The target is a GIY-YIG nuclease family protein, and the sequence used here may be just one domain of it. The site of interest combines a helical surface, where nonpolar side chains lie among charged and polar ones, with neighbouring strands and loops. The binder is a nanobody of 126 residues.

Target sequence: MPIYFTYLLECSDGSYYAGWTSDPDRRLAEHRRGQGSRYTRSRRPLRLVYTAPYATRSEAMKAERALKRLSHAQKRSLAETQELNS

Starting nanobody: QVQLVESGGGLVQAGGSLRLSCAASGRTSRIETIGWFRQAPGKEREIVGAIHLILGVTYYADSVRGRVTISRDYAQNTVYLQMNSLKPEDTAVYYCAALLPNANKFYTIEGNYDYWGQGTQVTVSS

Modelled complex:
Amino acid sequence: MPIYFTYLLECSDGSYYAGWTSDPDRRLAEHRRGQGSRYTRSRRPLRLVYTAPYATRSEAMKAERALKRLSHAQKRSLAETQELNS
Amino acid sequence: QVQLVESGGGLVQAGGSLRLSCAASGRTSRIETIGWFRQAPGKEREIVGAIHLILGVTYYADSVRGRVTISRDYAQNTVYLQMNSLKPEDTAVYYCAALLPNANKFYTIEGNYDYWGQGTQVTVSS
């Protein structure tokens, strides 16, 4: 059964990239190779700082759209809150 | 360390409306998702819907889609479940529950929720 994820990727310039994927480890590797997106190609992707699982692609895409609308401070807060609970 | 209290239940005629409230207290800044669940007599507890408190995204079960709305009052740490066009089969005890952030927990699975309210009875008469 496929699982879909919405994620935040931290880049070396302190920015966050939001996306969705069925395979977070593969997607991170793609970003690091410059094959992820135009945004991350000009930055140095460091690590995934937030992930959340969904049963359907539609749910993950909806969450990803909402994640993209967050301010930088809100994205940082979301990442820090998940780290505190791990 | 989180307490949840539901209110707003009661007796209502079929076709009517009710608004349930879920008031949260304690360490509420760590809550990621509030879910609404219900348990009818003789049935398993089921999800009604949920809201992600940071993203604002909502989920509704098929059985209630189009008849319920989840909203929040950020200033009062309160989440609402507005139920319209109520049917006798909506009769149940309704619970709110809090899910803390976790990379491995689906919000649709009741066993993943960390804190639970005591529930409020909704009875829909024909």

Numbering runs sequentially along each chain rather than following an antibody scheme. All structures and binding outcomes here are computational estimates, and none has been measured.

In the starting model, the binder's CDR1 hydrogen-bonds to target Tyr50 and Asn85. CDR2 lies along the helices, from target Lys62 to Leu78. CDR3 reaches target Thr81 and Gln82, the patch around target Pro53, and target Glu59. Each mutant is built on, and compared with, the template, meaning the best design so far. The changes named are always in the binder.

## Mutant 1: L55R, L100Y, F106L

The predicted grip of the L55R, L100Y and F106L mutant on the target loosens greatly. No reliable pose emerges, so only the old contacts can guide us. In CDR2, binder Leu55 rests against target Ala66, Leu67 and Leu70, and burying a charged arginine there would be costly. That is a plausible cause, though the CDR3 changes may contribute.

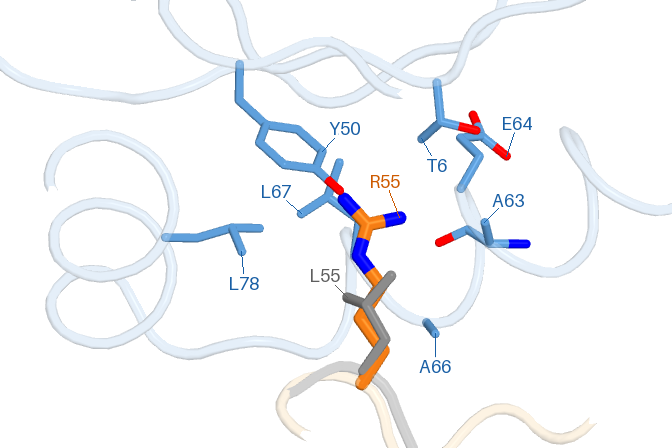
L55R, laid onto the template's pose near target Ala66, Leu67 and Leu78, with the old side chain gray, the new one orange and target residues blue. In every panel, a dashed line is a polar contact in that particular model; the description keeps to bonds found in a majority of the models.

## Mutant 2: K105R

With K105R, computed binding comes out about equal to the template's. Lysine and arginine at this CDR3 position both only graze target Pro53, so exchanging one positive charge for another probably matters little. The template stays.

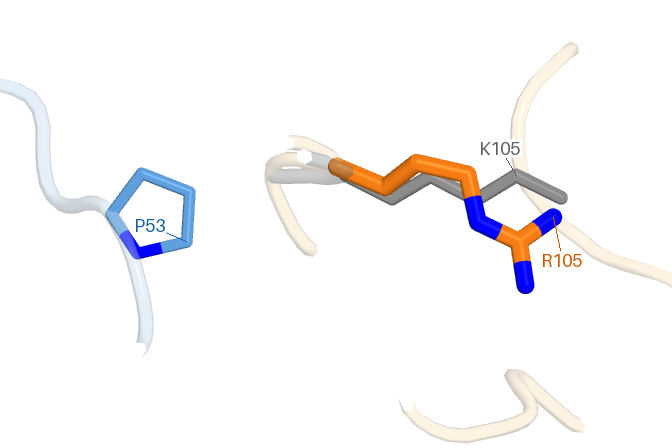
K105R beside target Pro53.

## Mutant 3: P101A, A103P, K105R

Predicted affinity increases following P101A, A103P and K105R. Binder Ala101 keeps the proline's packing on target Thr81 and Gln82 and adds a backbone hydrogen bond to target Asn85. Binder Pro103 settles against target Gln82, which the alanine only brushed, and may stiffen CDR3. Arg105 remains peripheral.

Elsewhere, binder Arg30 engages target Asn85 more closely, and binder His52 hydrogen-bonds to target Tyr50. The credit cannot be assigned to one change, and all three enter the new template.

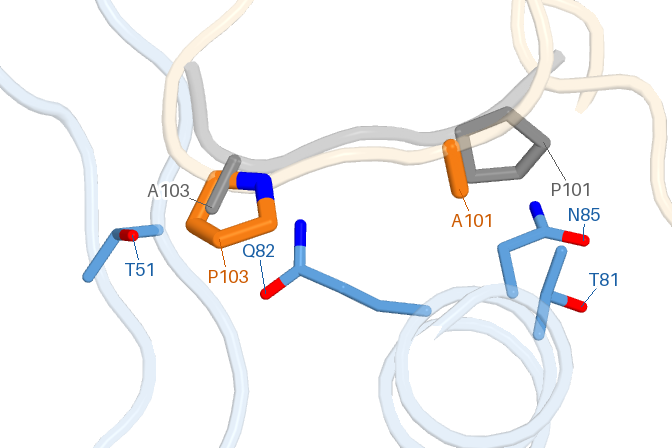
P101A and A103P with target Thr51, Thr81, Gln82 and Asn85.

## Mutant 4: N104M, F106Y, Y107L

The modelled grip of the N104M, F106Y and Y107L mutant loosens greatly. Binder Tyr107 packs on target Tyr54 and Glu59 and hydrogen-bonds to the glutamate, whereas the shorter leucine, with no hydroxyl, finds no lasting contact. This is the likeliest cause, since binder Tyr106 preserves the phenylalanine's packing and Met104 hardly reaches the target.

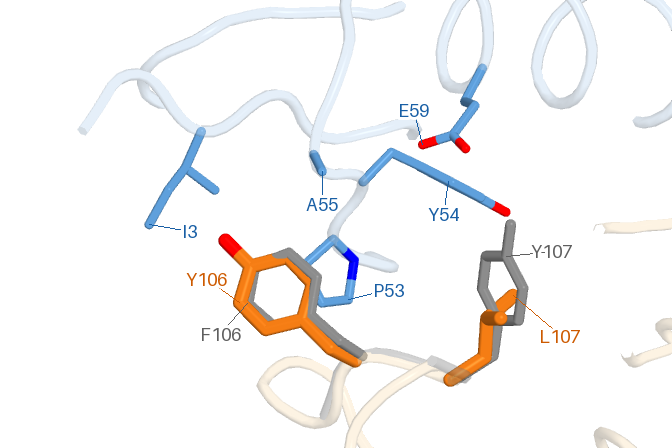
F106Y and Y107L near target Ile3, Pro53, Tyr54 and Glu59.

## Mutant 5: Y59N

With Y59N, binding is predicted to be stronger than for the template. In CDR2, binder Tyr59 leans on target Glu59, while the asparagine instead hydrogen-bonds to target Lys62. A small amide that can accept a bond from lysine apparently suits this charged patch better than a bulky ring. Y59N is carried forward.

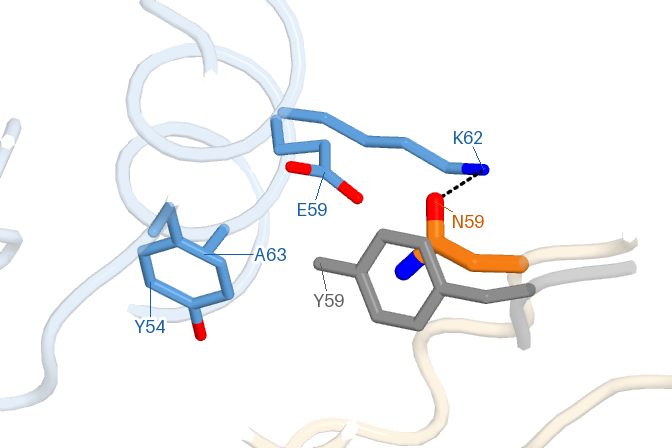
Y59N near target Tyr54, Glu59, Lys62 and Ala63.

## Mutant 6: N59Q

Computed affinity decreases following N59Q. Glutamine offers the same amide one carbon further out, and it lies against target Glu59 without bonding to target Lys62. Reach therefore seems to matter as well as chemistry, and the template keeps asparagine.

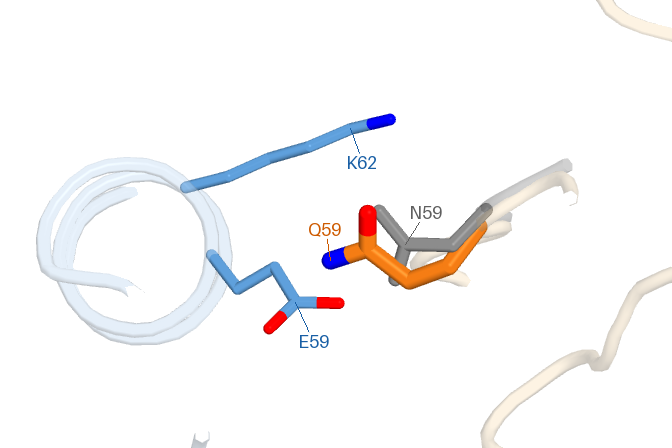
N59Q with target Glu59 and Lys62.

## Mutant 7: I54M, L100R, N104S, F106L

The predicted grip of the I54M, L100R, N104S and F106L mutant tightens. Binder Ile54 packs only on target Leu78, but the longer, flexible methionine also reaches target Leu70 and Gln74. Binder Arg100 lies against target Asn85, which the leucine scarcely met. Binder Leu106 keeps the phenylalanine's hold on target Ile3, Pro53 and Tyr54, and Ser104 stays marginal.

Binder Leu55 also gains target Ala63 and binder Asn59 gains target Glu59, while binder Arg30 gives up a hydrogen bond to target Asn85. Fuller coverage of the helices may explain the gain, but no change is isolated. All four join the template.

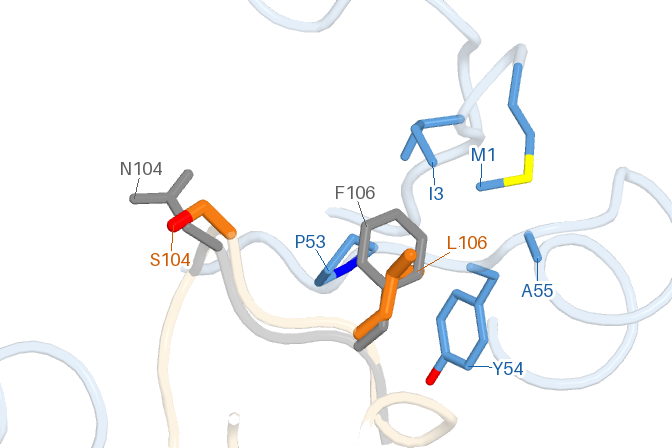
F106L and N104S near target Ile3, Pro53, Tyr54 and Ala55.

## Mutant 8: L55V

With L55V, modelled binding comes out weaker than for the template. The shorter valine keeps target Ala66 and picks up Leu78, but lets go of target Ala63, Leu67 and Leu70. Binder Met54 also slips off target Leu70 and Gln74, and binder Glu32 loses its bond to target Tyr50. Being nonpolar is apparently not enough without the length to fill this space.

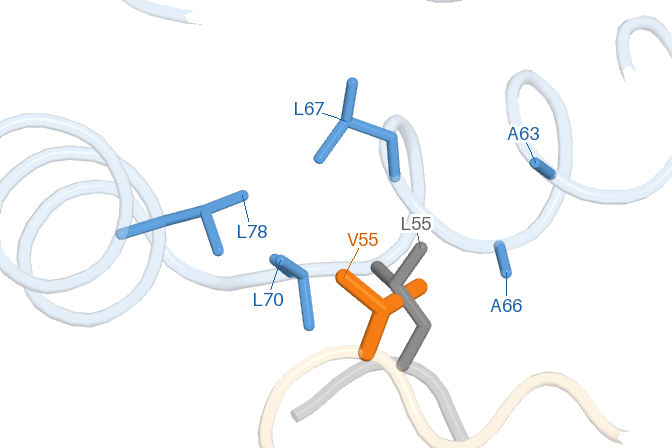
L55V among target Ala63, Ala66, Leu67, Leu70 and Leu78.

## Mutant 9: R100Y

Predicted affinity is maintained following R100Y. Tyrosine rests on target Asn85 as arginine does, suggesting that the positive charge is unimportant here. The template is unchanged.

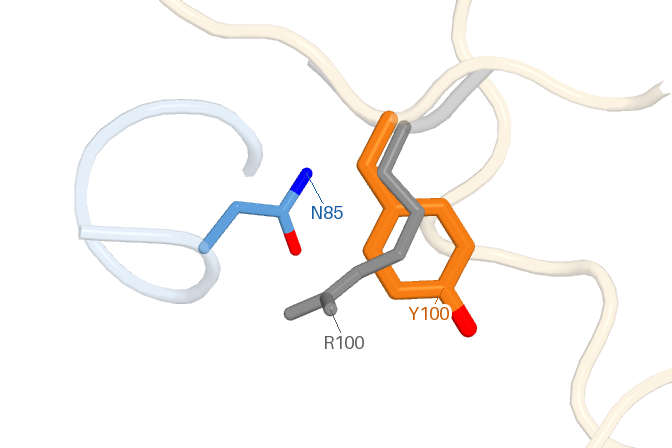
R100Y beside target Asn85.

## Mutant 10: M54I, N59D, A101H

The computed grip of the M54I, N59D and A101H mutant neither tightens nor loosens. Binder Ile54 gives up target Leu70 and Gln74, and binder Asp59 loses the bond to target Lys62 while placing a negative charge near target Glu59. Binder His101, however, packs on target Tyr50, Ala52 and Gln82, and hydrogen-bonds to that glutamine and the backbone of target Thr51. Gains and losses may cancel, and none of the changes is kept.

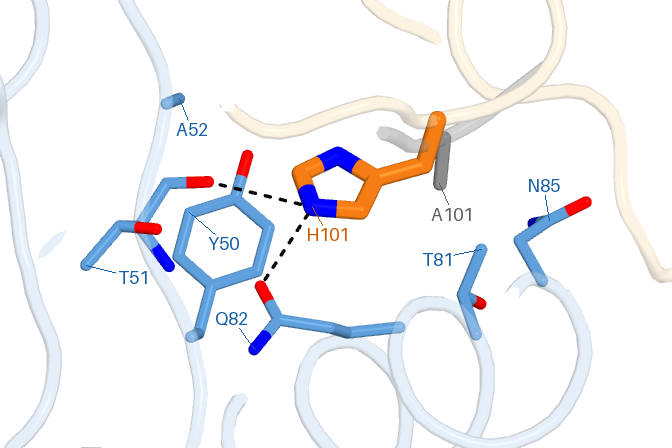
A101H near target Tyr50, Thr51, Ala52 and Gln82.

## Mutant 11: A101N, N102Q, L106F

With A101N, N102Q and L106F, predicted binding is about equal to the template's. Binder Asn101 adds hydrogen bonds to target Gln82 and the backbone of target Leu78, and binder Gln102 bonds to the backbone of target Asn85. Binder Phe106 covers the same patch as leucine. The extra bonds bring no evident benefit, perhaps because these polar groups must give up water to form them. The template stands.

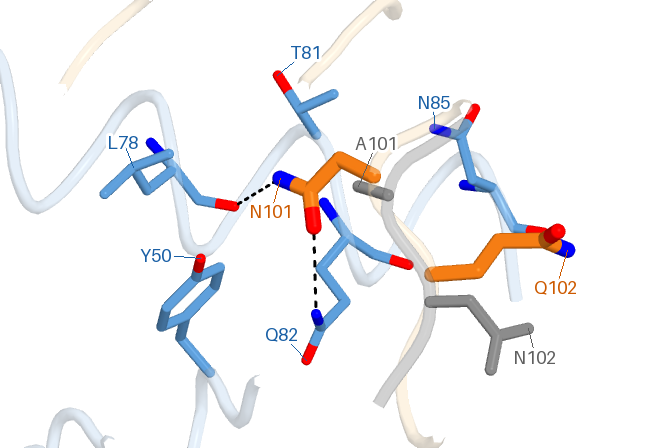
A101N and N102Q near target Tyr50, Leu78, Gln82 and Asn85.

## Mutant 12: R30S

Modelled affinity holds steady following R30S. Serine loses the arginine's packing on target Asn85 but keeps the backbone hydrogen bond to it. The long side chain in CDR1 thus looks dispensable, though the template retains it.

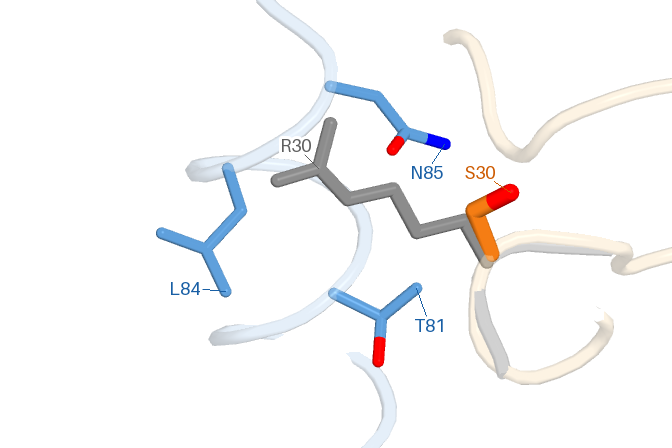
R30S near target Thr81, Leu84 and Asn85.

## Mutant 13: R30K, N59H, S104I, Y107F

The predicted grip of the R30K, N59H, S104I and Y107F mutant loosens. Binder Lys30 reproduces the arginine's contacts, and Ile104 remains at the edge. Binder His59 bonds to target Glu59 in place of Lys62. Binder Phe107 still packs on target Tyr54 but, lacking a hydroxyl, loses target Glu59. Either of these last two changes could account for the decline.

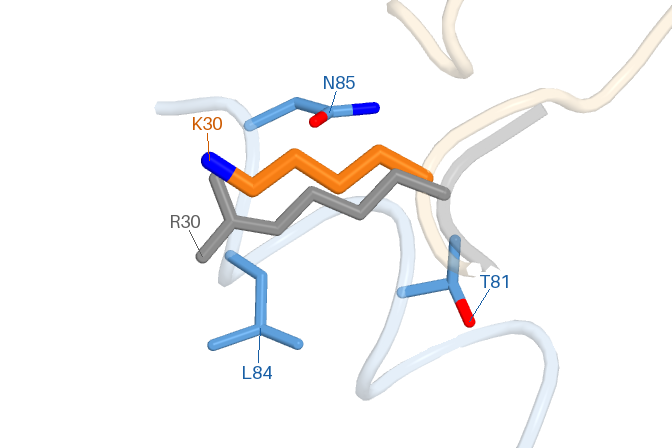
R30K near target Thr81, Leu84 and Asn85.

## Mutant 14: S29W, L55F, N59H, S104A

With S29W, L55F, N59H and S104A, computed binding comes out weaker. Binder Trp29 adds packing on target Thr81 and Leu84, Phe55 meets the same residues as leucine, and Ala104 hardly makes contact. Binder His59 again trades target Lys62 for Glu59. Binder His52 also loses target Tyr50, and binder Met54 loses target Gln74. The histidine swap, or a bulky ring nudging CDR2, may be responsible.

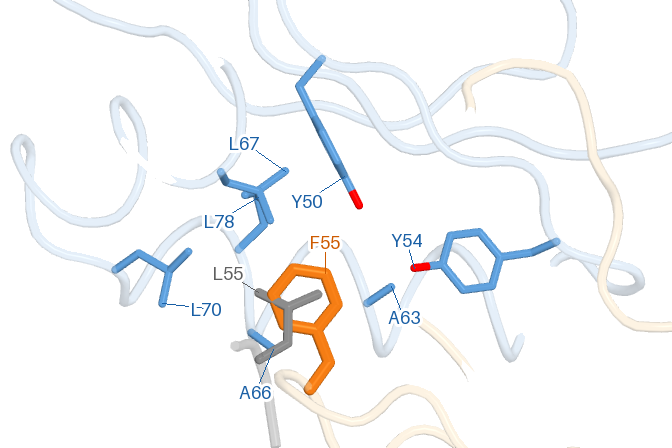
L55F among target Ala63, Ala66, Leu67 and Leu70.

## Mutant 15: A101P

Predicted affinity is maintained following A101P. Proline packs on target Thr81, Gln82 and Asn85, but the backbone bonds from binder positions 101 and 30 to that asparagine disappear. They appear to be expendable, which suggests that P101A alone does not explain the gain in mutant 3. The template keeps alanine.

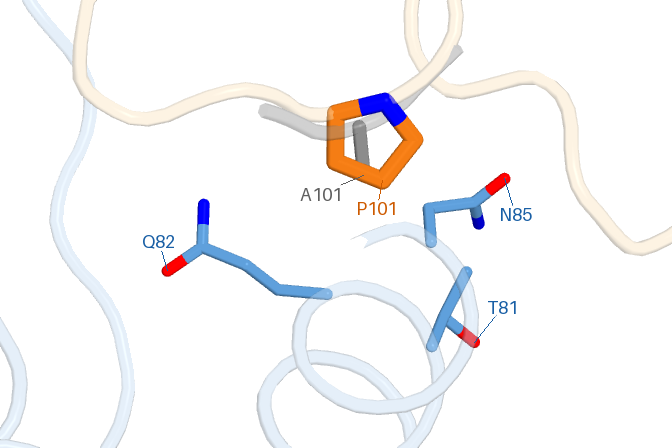
A101P with target Thr81, Gln82 and Asn85.

## Mutant 16: N59Y, S104R, L106F

The modelled grip of the N59Y, S104R and L106F mutant loosens. Binder Tyr59 packs on target Tyr54 and Glu59 but forfeits the bond to target Lys62, and binder Glu32 loses its bond to target Tyr50. Binder Arg104 and Phe106 leave their local contacts unchanged. Read alongside mutant 5, this points to the loss of asparagine.

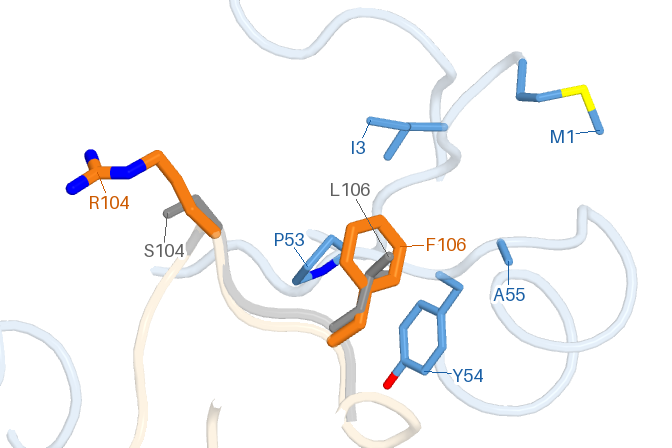
L106F and S104R near target Ile3, Pro53, Tyr54 and Ala55.

## Mutant 17: L55Y, V57L, P103T, L106H

With L55Y, V57L, P103T and L106H, predicted binding comes out far weaker. The model finds no dependable placement, so the new contacts are unknown. Binder positions 55 and 106 both bring polar groups to largely nonpolar patches, which may be costly. Effects from replacing binder Val57, against target Lys62, or Pro103, against target Gln82, cannot be separated out.

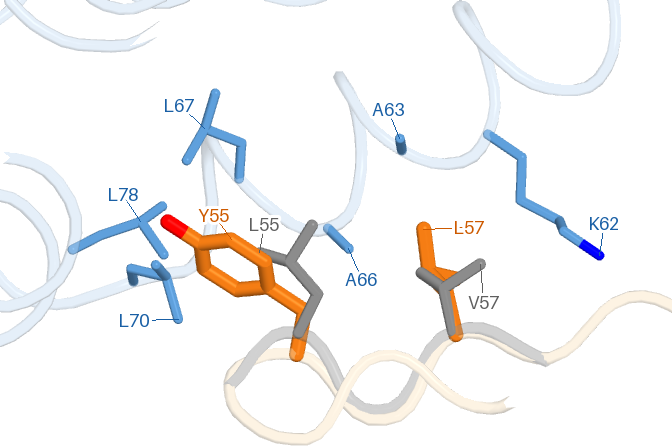
L55Y and V57L, laid onto the template's pose near target Lys62, Ala66, Leu67 and Leu70.

## Mutant 18: R30N, L55R, L106W

Computed affinity decreases sharply following R30N, L55R and L106W. Again the pose is too uncertain to read. Binder position 30 tolerates serine, so suspicion falls on the other changes. Arginine at binder position 55 faces nonpolar helices, as in mutant 1, and tryptophan at 106 may be too large for the patch around target Pro53.

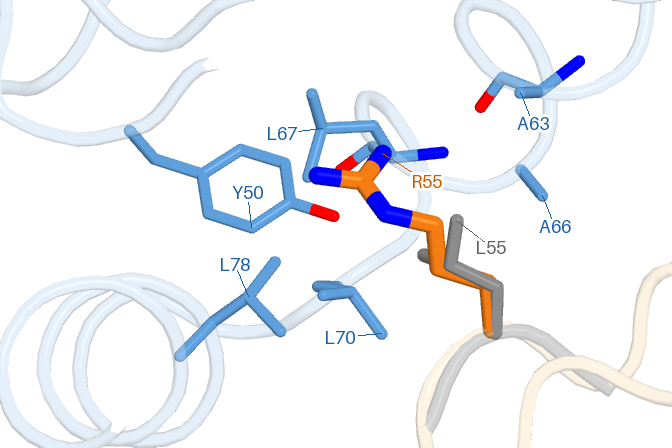
L55R, laid onto the template's pose near target Ala63, Ala66, Leu67 and Leu70.

## Mutant 19: R100G

The predicted grip of the R100G mutant neither tightens nor loosens. Glycine only skims target Asn85, and binder Ala101 loses target Thr81, at no apparent cost. Together with R100Y, this suggests that the side chain at binder position 100 contributes little. The template stays.

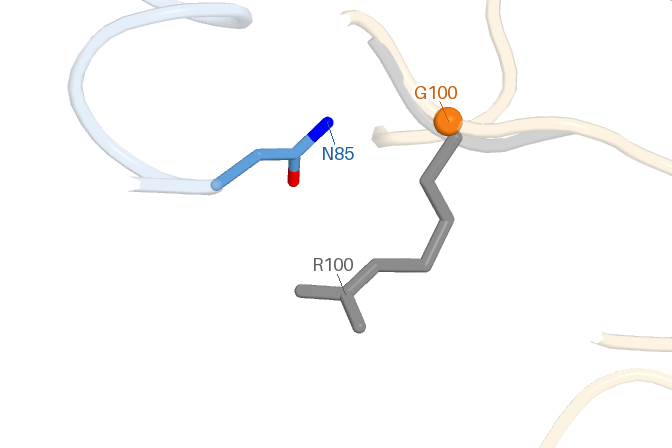
R100G beside target Asn85.

## What this target wants

The best design is mutant 7, which carries I54M, Y59N, L100R, P101A, A103P, N104S, K105R and F106L. It is predicted to bind far better than the starting nanobody, with a confidently modelled interface.

Final nanobody: QVQLVESGGGLVQAGGSLRLSCAASGRTSRIETIGWFRQAPGKEREIVGAIHLMLGVTNYADSVRGRVTISRDYAQNTVYLQMNSLKPEDTAVYYCAALRANPSRLYTIEGNYDYWGQGTQVTVSS

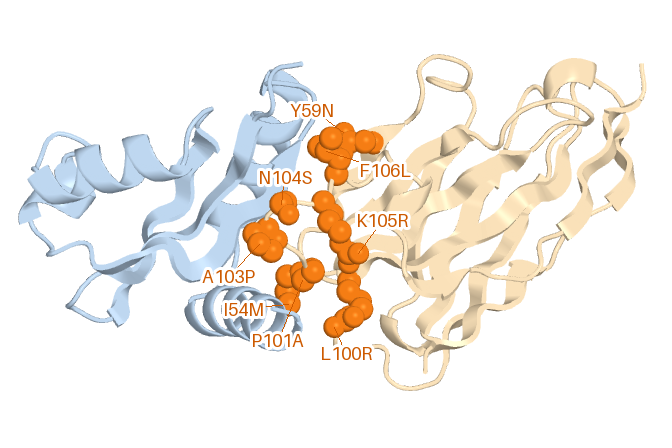
The final complex, with the target pale blue, the binder pale orange and side chains that differ from the start as orange spheres.

On the helices, the predictions favor leucine at binder position 55, covering target Ala63, Ala66, Leu67 and Leu70. Methionine at binder position 54 extends that cover, though it is never tested alone. At binder position 59 they favor asparagine, which hydrogen-bonds to target Lys62, over glutamine or tyrosine.

In CDR3, they favor tyrosine at 107, with its ring on target Tyr54 and its hydroxyl available to target Glu59. Leucine or phenylalanine suits binder position 106, against target Ile3, Pro53 and Tyr54. Proline at binder position 103, on target Gln82, belongs to an improving combination, while Glu32 and His52 of the binder supply hydrogen bonds to target Tyr50.

Binder positions 30, 100, 101 and 105 accept the single substitutions tried, and 104 scarcely meets the target. Extra contacts around target Gln82 and Asn85 bring no dependable predicted gain. The predictions argue against shortening binder Leu55 and, from combined changes only, against putting a charged or polar group there or replacing binder Tyr107.